Side-chain substitutions in a minibinder against a gamma-butyrobetaine hydroxylase-like domain

An arginine sits in a loop of the target, near a strand that pairs with the third strand of a 63-residue minibinder. The target is the gamma-butyrobetaine hydroxylase-like N-terminal domain-containing protein from Alphaproteobacteria. Every structure and every effect on binding described here comes from computation, not from experiment.

Target sequence: MPNTDAETVARPWPVELVFQASAKSLRARFDDGMTFEIPYELLRVESPSAEVQGHSAAGKKWVAGKGDVGVLRAEPVGRYAVRLIFDDGHDSGIFTWDWLYRLGRDQDRLLADYRRAVGET

Starting binder sequence: GVKLLSMEVFPSKDDPNKLRLYYVIREGGDITIYQIKNIPPEDLPEEIRRVYEDLFARELRSN

Predicted complex (target, then binder):
Amino acid sequence: MPNTDAETVARPWPVELVFQASAKSLRARFDDGMTFEIPYELLRVESPSAEVQGHSAAGKKWVAGKGDVGVLRAEPVGRYAVRLIFDDGHDSGIFTWDWLYRLGRDQDRLLADYRRAVGET
Amino acid sequence: GVKLLSMEVFPSKDDPNKLRLYYVIREGGDITIYQIKNIPPEDLPEEIRRVYEDLFARELRSN
């Protein structure tokens, strides 16, 4: 049984997470009233996995070519996160609710930085 | 239609008359994860309520 202690933390909590296959995006609605539309591309390139983030900002990997990536499975982990299995084989990212919230909140900046880093328009 | 992939139900930690529910459904190609806490069973959306009421009744009666 997943750990329930995360429910006592005063942080935005997801009420509904819809992984939308056709739109290739996650619609994330949180209990503070915010709703975000987060592209699968952003979830993939900002995966919290060490393969992507490394040990420091200098070690971060800017993975190109993920504009059409899909999500095959989404598995809740300990009621505080979700593990995503992408159709490109990446499955080591465990996305905490806080991580998802920040991706939603900061997505315009994050996507702009990513596209600049990989040279995409 | 809607297919329930997984569901876990608990009494609410804060209110014995309310529920905490984690469930995952598939509808077409979409995957949805719902997390409901501190909600009375009668307030569930209709499409979820039928599935939940069957499971909830079994869980409560197993005390």
């Amino acid at each position: 049984m997943p750990n329930t202690d995360a429910e006592t933390v005063a942080r935005p909590w997801p009420v509904e997470l819809v992984f939308q296959a056709s739109a290739k995006s996650l619609r994330a609605r949180f209990d503070d009233g915010m709703t975000f539309e987060i592209p699968y591309e952003l979830l993939r390139v900002e995966s919290p996995s060490a393969e992507v983030q490394g040990h420091s900002a200098a070690g971060k990997k800017w993975v190109a070519g993920k504009g059409d990536v899909g999500v095959l499975r989404a598995e809740p982990v300990g009621r505080y996160a979700v593990r995503l299995i992408f159709d490109d084989g990446h499955d080591s990212g465990i996305f905490t609710w806080d991580w998802l919230y920040r991706l939603g909140r900061d997505q315009d900046r994050l996507l702009a930085d990513y596209r600049r880093a990989v040279g995409e328009t | 239609g809607v297919k329930l992939l997984s569901m876990e139900v608990f009494p609410s930690k804060d209110d014995p008359n309310k529920l905490r529910l984690y469930y995952v459904i598939r509808e077409g190609g979409d995957i949805t994860i719902y997390q409901i806490k501190n909600i009375p069973p009668e307030d569930l959306p209709e499409e979820i309520r039928r599935v939940y009421e069957d499971l909830f009744a079994r869980e409560l009666r197993s005390n």

Each candidate makes one substitution in the parent sequence, meaning the best binder so far, and is compared with it. Residues belong to the binder unless marked as the target's.

1. What does G29->Y do at a loop position that only grazes target F19 and A21? Result: Predicted binding is unchanged, and G29 stays. The tyrosine also only brushes those residues, so its ring seems to add little.

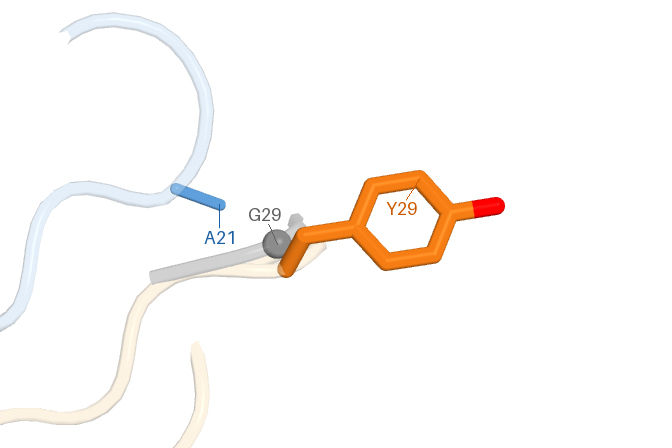
G29->Y near target A21, with the old side chain gray, the new one orange and the target blue. Throughout, dashed lines are the polar contacts of just the one model drawn; the description keeps to bonds found in a majority of the models.

2. In the third strand, D30 rests against target Q20 and hydrogen-bonds to the backbone of target A21. How does D30->W fare? Result: It is predicted to impair binding severely and is dropped. The candidate cannot be placed reliably on the target. Tryptophan probably forfeits the hydrogen bond, and its bulk may be hard to fit.

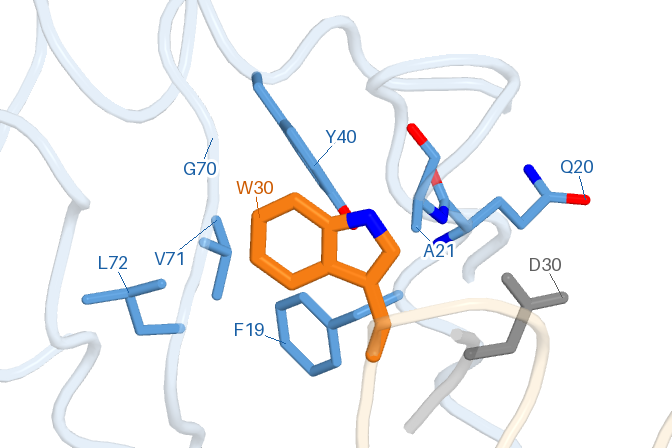
D30->W, laid onto the parent's pose, with target F19, Q20, A21 and L72.

3. What follows from Y22->Q in the second strand, where the tyrosine lies against target R79? Result: Predicted binding is much stronger, and this candidate becomes the parent sequence. Q22 contacts target P76, while binder R20 now meets target R79. A slimmer, flexible polar side chain may fit beside this target loop better than a rigid ring.

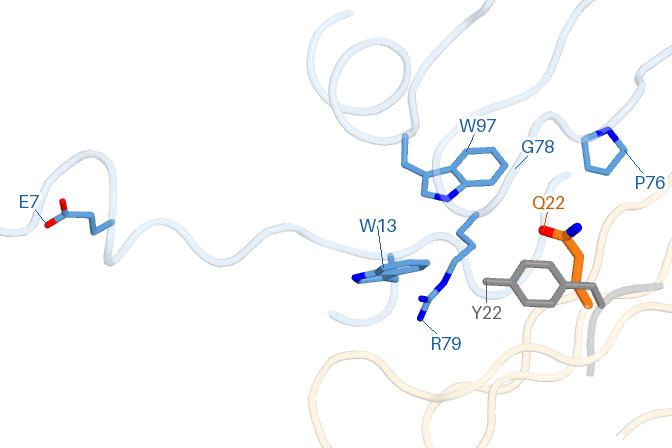
Y22->Q with target W13, P76, G78 and R79.

4. Third-strand Q35 touches target W13 and W97, and its backbone pairs with target V15. Does Q35->M make a difference? Result: Predicted binding is about the same, so Q35 remains. Methionine keeps the pairing and contacts target P14 and W97. Binder D30 loses touch with target Q20, as does binder K37 with target W13, apparently at little net cost.

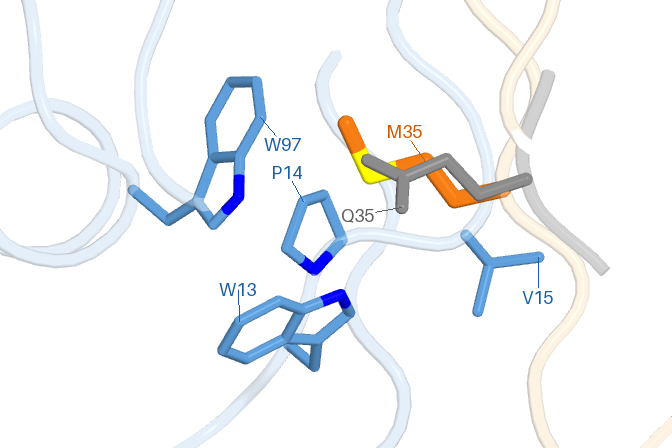
Q35->M with target W13, P14, V15 and W97.

5. I31, in the third strand, pairs its backbone with target F19 and leans on target R73. What happens with I31->E? Result: Predicted binding is far weaker, and the parent sequence stands. Glutamate instead touches target A21 and hydrogen-bonds to target S22, while binder Q22 gains a hydrogen bond to the backbone of target G78. These contacts probably cannot make up for the lost strand pairing.

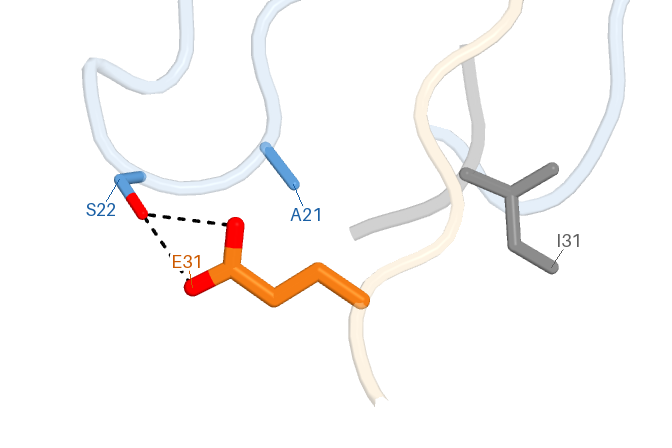
I31->E with target A21 and S22, the old binder laid onto the new pose.

6. How does I31->L compare, replacing the same isoleucine beside target F19 and R73? Result: Predicted binding is reduced, so I31 is kept. Leucine preserves the backbone pairing but settles against target F19 in place of R73. Hydrophobic character alone seems insufficient, and isoleucine's branch near the backbone may better suit both the strand and this surface.

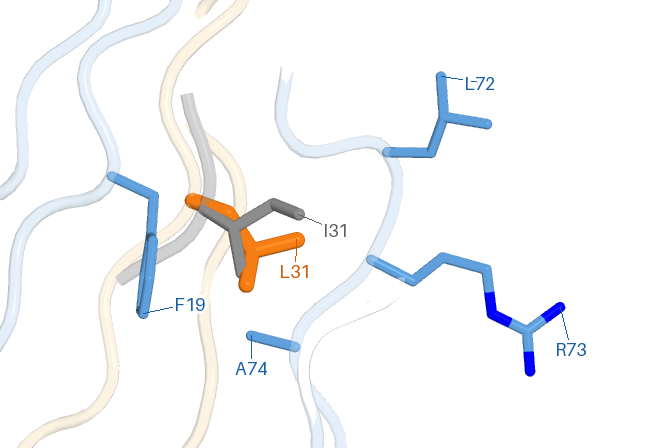
I31->L with target F19, L72, R73 and A74.

7. Next along the strand, T32 sits against target V18. What is the effect of T32->Y? Result: Predicted binding holds level, and the substitution is not adopted. Tyrosine still meets target V18. Binder I31 gains contact with target F19 and A74, while D30 and I33 lose target Q20 and V82 respectively, so gains and losses may cancel.

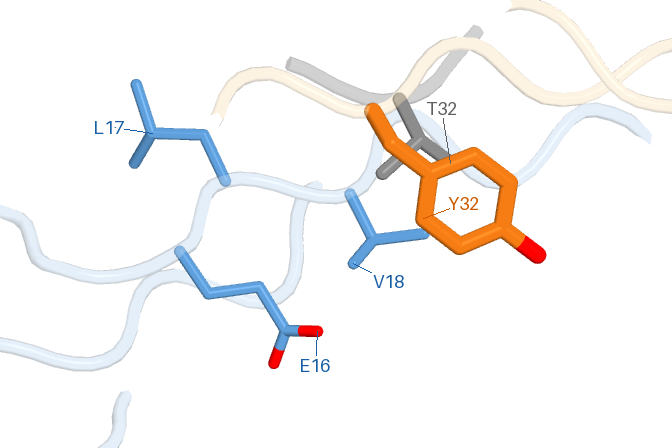
T32->Y with target E16, L17 and V18.

8. What does D30->Q do where aspartate contacts target Q20 and the backbone of target A21? Result: It is predicted to weaken binding greatly, and D30 stays. Glutamine touches target V18 and makes neither original contact. Taken with the tryptophan candidate, this suggests that the short carboxylate is particularly well placed to accept the backbone hydrogen bond.

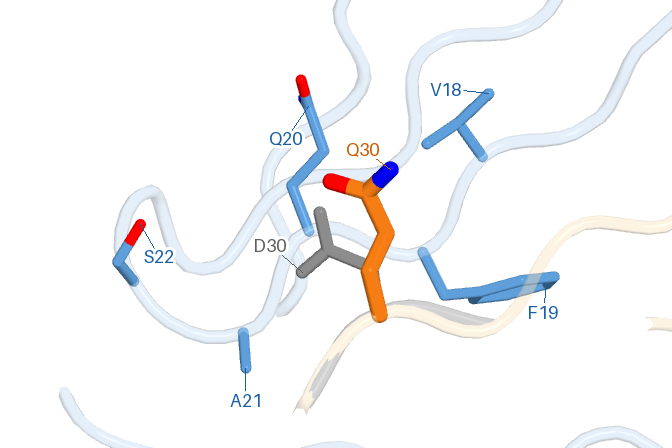
D30->Q with target V18, Q20 and A21.

9. What comes of I31->K, at the isoleucine that pairs with target F19 and touches target R73? Result: Predicted binding is sharply reduced, and the candidate is set aside. No dependable bound arrangement emerges. Repulsion from target R73 is plausible, but glutamate also fares badly, so the likelier shared cause is replacing a compact hydrophobic residue with a charged one.

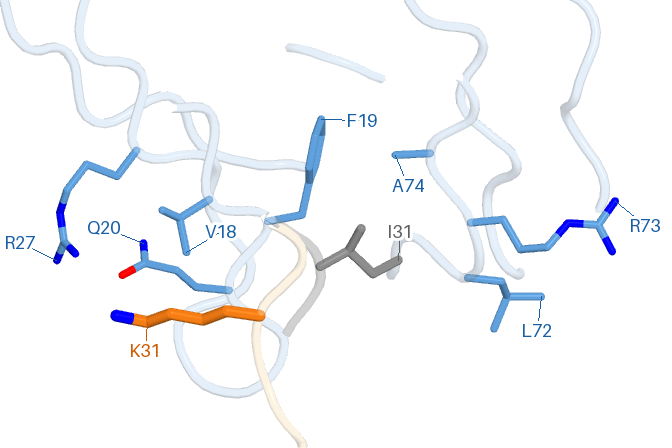
I31->K, laid onto the parent's pose, with target F19, L72, R73 and A74.

10. Does T32->V alter matters where threonine lies on target V18? Result: There is no real change in predicted binding, and T32 remains. Valine keeps that contact, and binder D30 and I31 gain contact with target F19. The threonine hydroxyl appears dispensable.

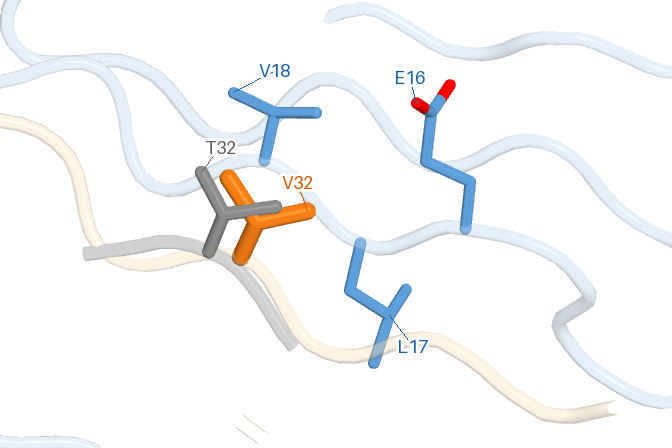
T32->V with target E16, L17 and V18.

11. Second-strand R20 touches target W13 and the similarly charged target R79. How does R20->L fare? Result: It is predicted to improve binding and joins Q22 in the parent sequence. Leucine keeps both contacts, and binder Q22 gains a hydrogen bond to the backbone of target G78. The likely benefit is relief of charge repulsion without loss of packing.

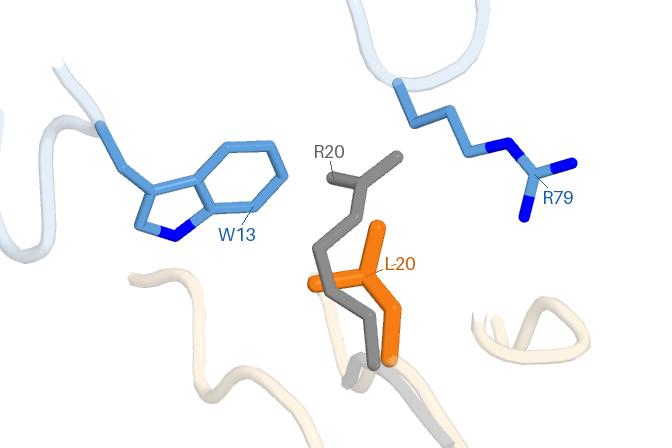
R20->L with target W13 and R79.

12. Third-strand Y34 lies against target E16 and hydrogen-bonds to it. What does Y34->H bring? Result: Predicted binding is essentially unchanged, so Y34 is retained. Histidine keeps the packing without the hydrogen bond, which suggests that the bond contributes little.

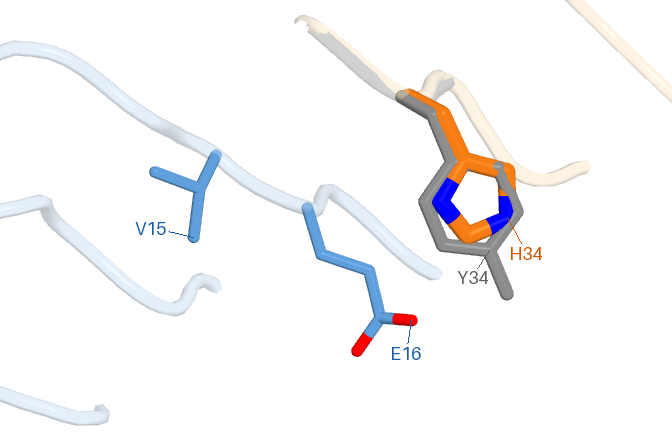
Y34->H with target V15 and E16.

13. What happens with F10->M in the first strand, where the ring covers target G78 and R79? Result: The candidate roughly matches the parent sequence in predicted binding, and F10 stays. Methionine touches only target R79, and binder Q35 gains a backbone hydrogen bond to target W13. An aromatic ring seems optional here.

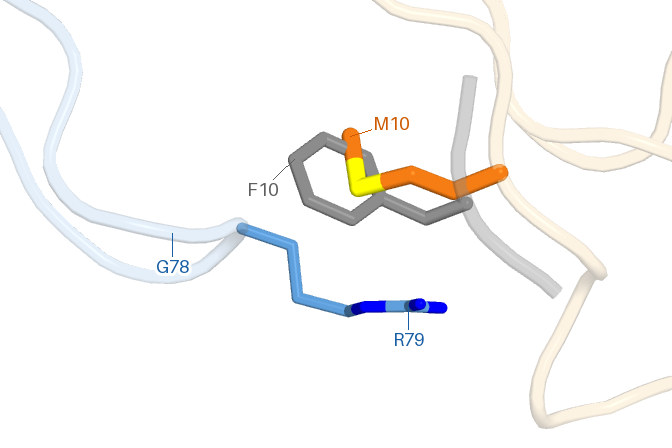
F10->M with target G78 and R79.

14. Q35 now touches target W13 and W97 and hydrogen-bonds to the backbones of target P14 and V15. How does Q35->N compare? Result: Predicted binding is similar, and the parent sequence stands. Asparagine loses target W97, keeps the rest and adds a backbone hydrogen bond to target W13. Binder Q22 loses its bond to target G78, and binder K13 comes near the like charge of target R79. These shifts may offset one another.

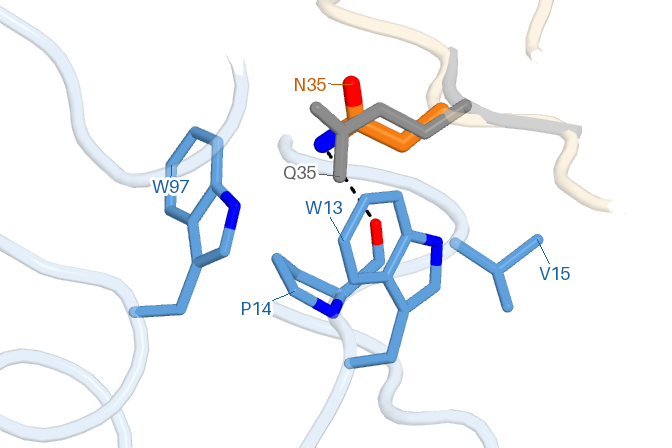
Q35->N with target W13, P14, V15 and W97.

15. Loop residue K13 rests against target R79. What is the effect of K13->P? Result: It is predicted to strengthen binding greatly and is carried forward with L20 and Q22. Proline lies against target W13, and binder L20 no longer touches target R79. Removing a positive charge near the arginine, packing on the tryptophan and stiffening the loop could each contribute.

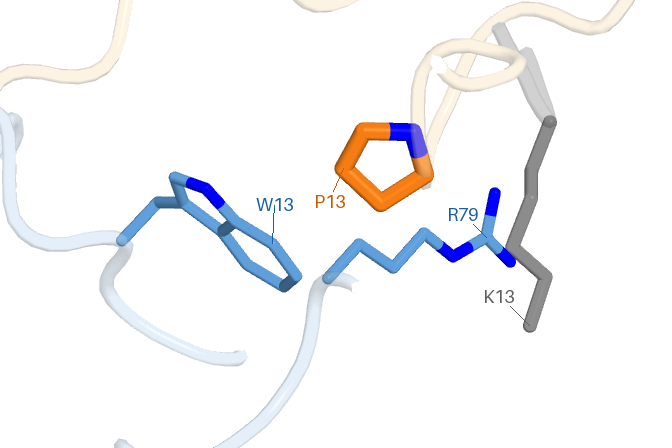
K13->P with target W13 and R79.

16. What does Q35->L do where glutamine contacts target W13, P14, V15 and W97? Result: Predicted binding is unchanged, and Q35 is kept. Leucine still reaches all of them but trades the hydrogen bond to target P14 for packing. Backbone pairing with target V15 survives in each variant here, which may explain the tolerance.

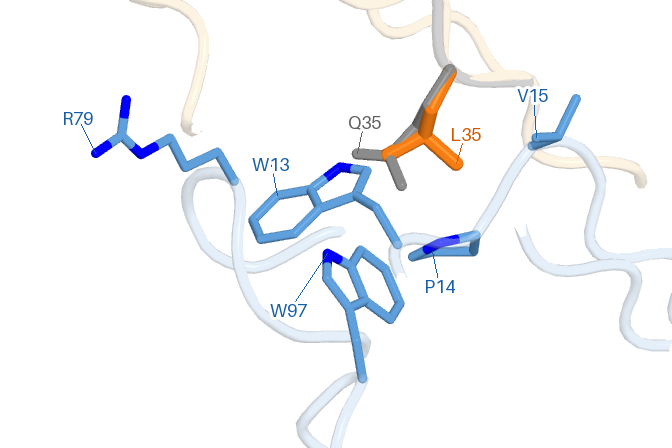
Q35->L with target W13, P14, V15 and W97.

17. Loop residue S12 makes only glancing contact with target R79. What follows from S12->E? Result: Predicted binding is much weaker, so S12 stays. Glutamate forms a salt bridge with target R79, binder L20 regains contact with that arginine, and binder P13 shifts onto it from target W13. Losing the proline's packing on tryptophan may cost more than the salt bridge returns.

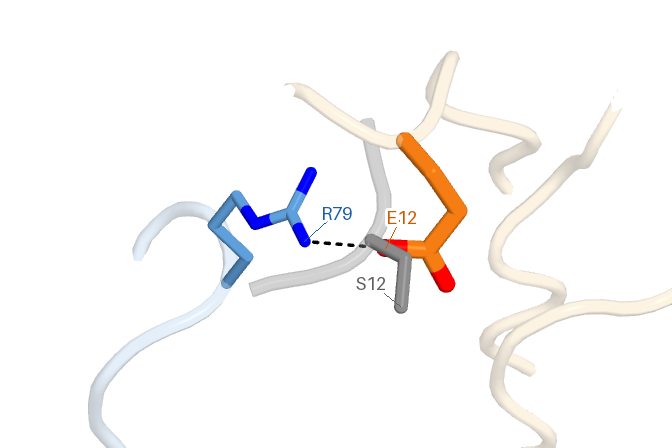
S12->E with target R79.

18. How does F10->Y fare where phenylalanine lies over target G78 and R79? Result: Predicted binding is about equal, and F10 remains. Tyrosine makes the same contacts, so its hydroxyl seems to add nothing.

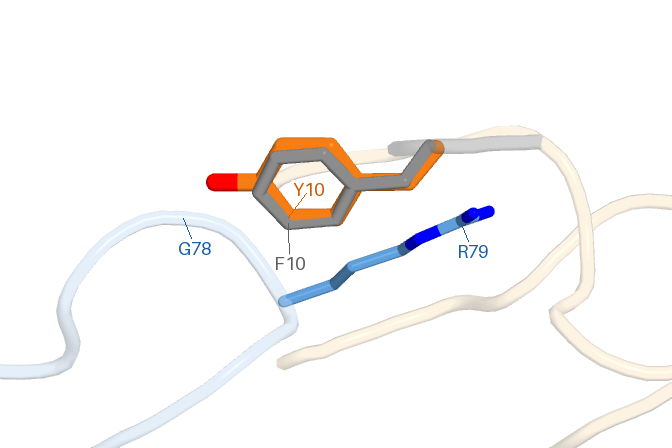
F10->Y with target G78 and R79.

The best design overall carries K13->P, R20->L and Y22->Q. Its predicted binding is far stronger than that of the starting binder, and its interface is modelled with confidence.

Final binder sequence: GVKLLSMEVFPSPDDPNKLLLQYVIREGGDITIYQIKNIPPEDLPEEIRRVYEDLFARELRSN

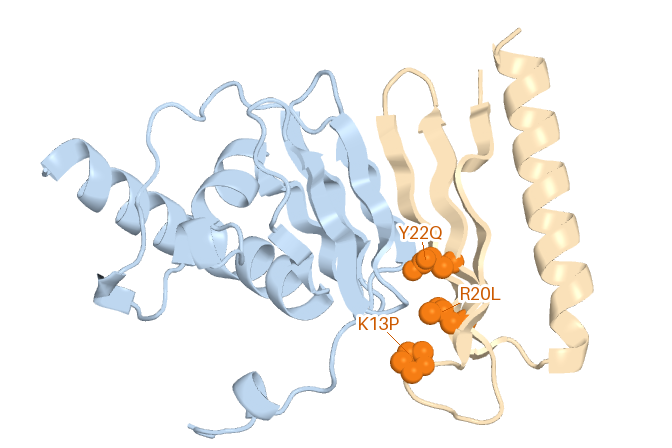
The whole final complex, with the target pale blue, the binder pale orange and the side chains that differ from the start as orange spheres.

The predictions favor a binder whose third strand pairs with the target, with the backbones of I31, I33 and Q35 bonded to target F19, L17 and V15. The most demanding positions tested on this strand are 30, which prefers a short aspartate reaching the backbone of target A21, and 31, which prefers isoleucine even to leucine. Positions 10, 32, 34 and 35 accept the alternatives tried without gain. The final model also places V24 on target P76, I33 on target L17 and V82, and K37 in a salt bridge with target D31, though no candidate tests these side chains.

Around target W13 and the stretch from target P76 to R79, the predictions favor uncharged binder residues: a small serine at 12, proline at 13 and leucine at 20 against the tryptophan, and glutamine at 22 bonded to the backbone of target G78. They disfavor positive side chains at 13 and 20, tyrosine at 22, larger residues at 30 and either charge at 31. They also disfavor glutamate at 12, even though it pairs with the target's arginine.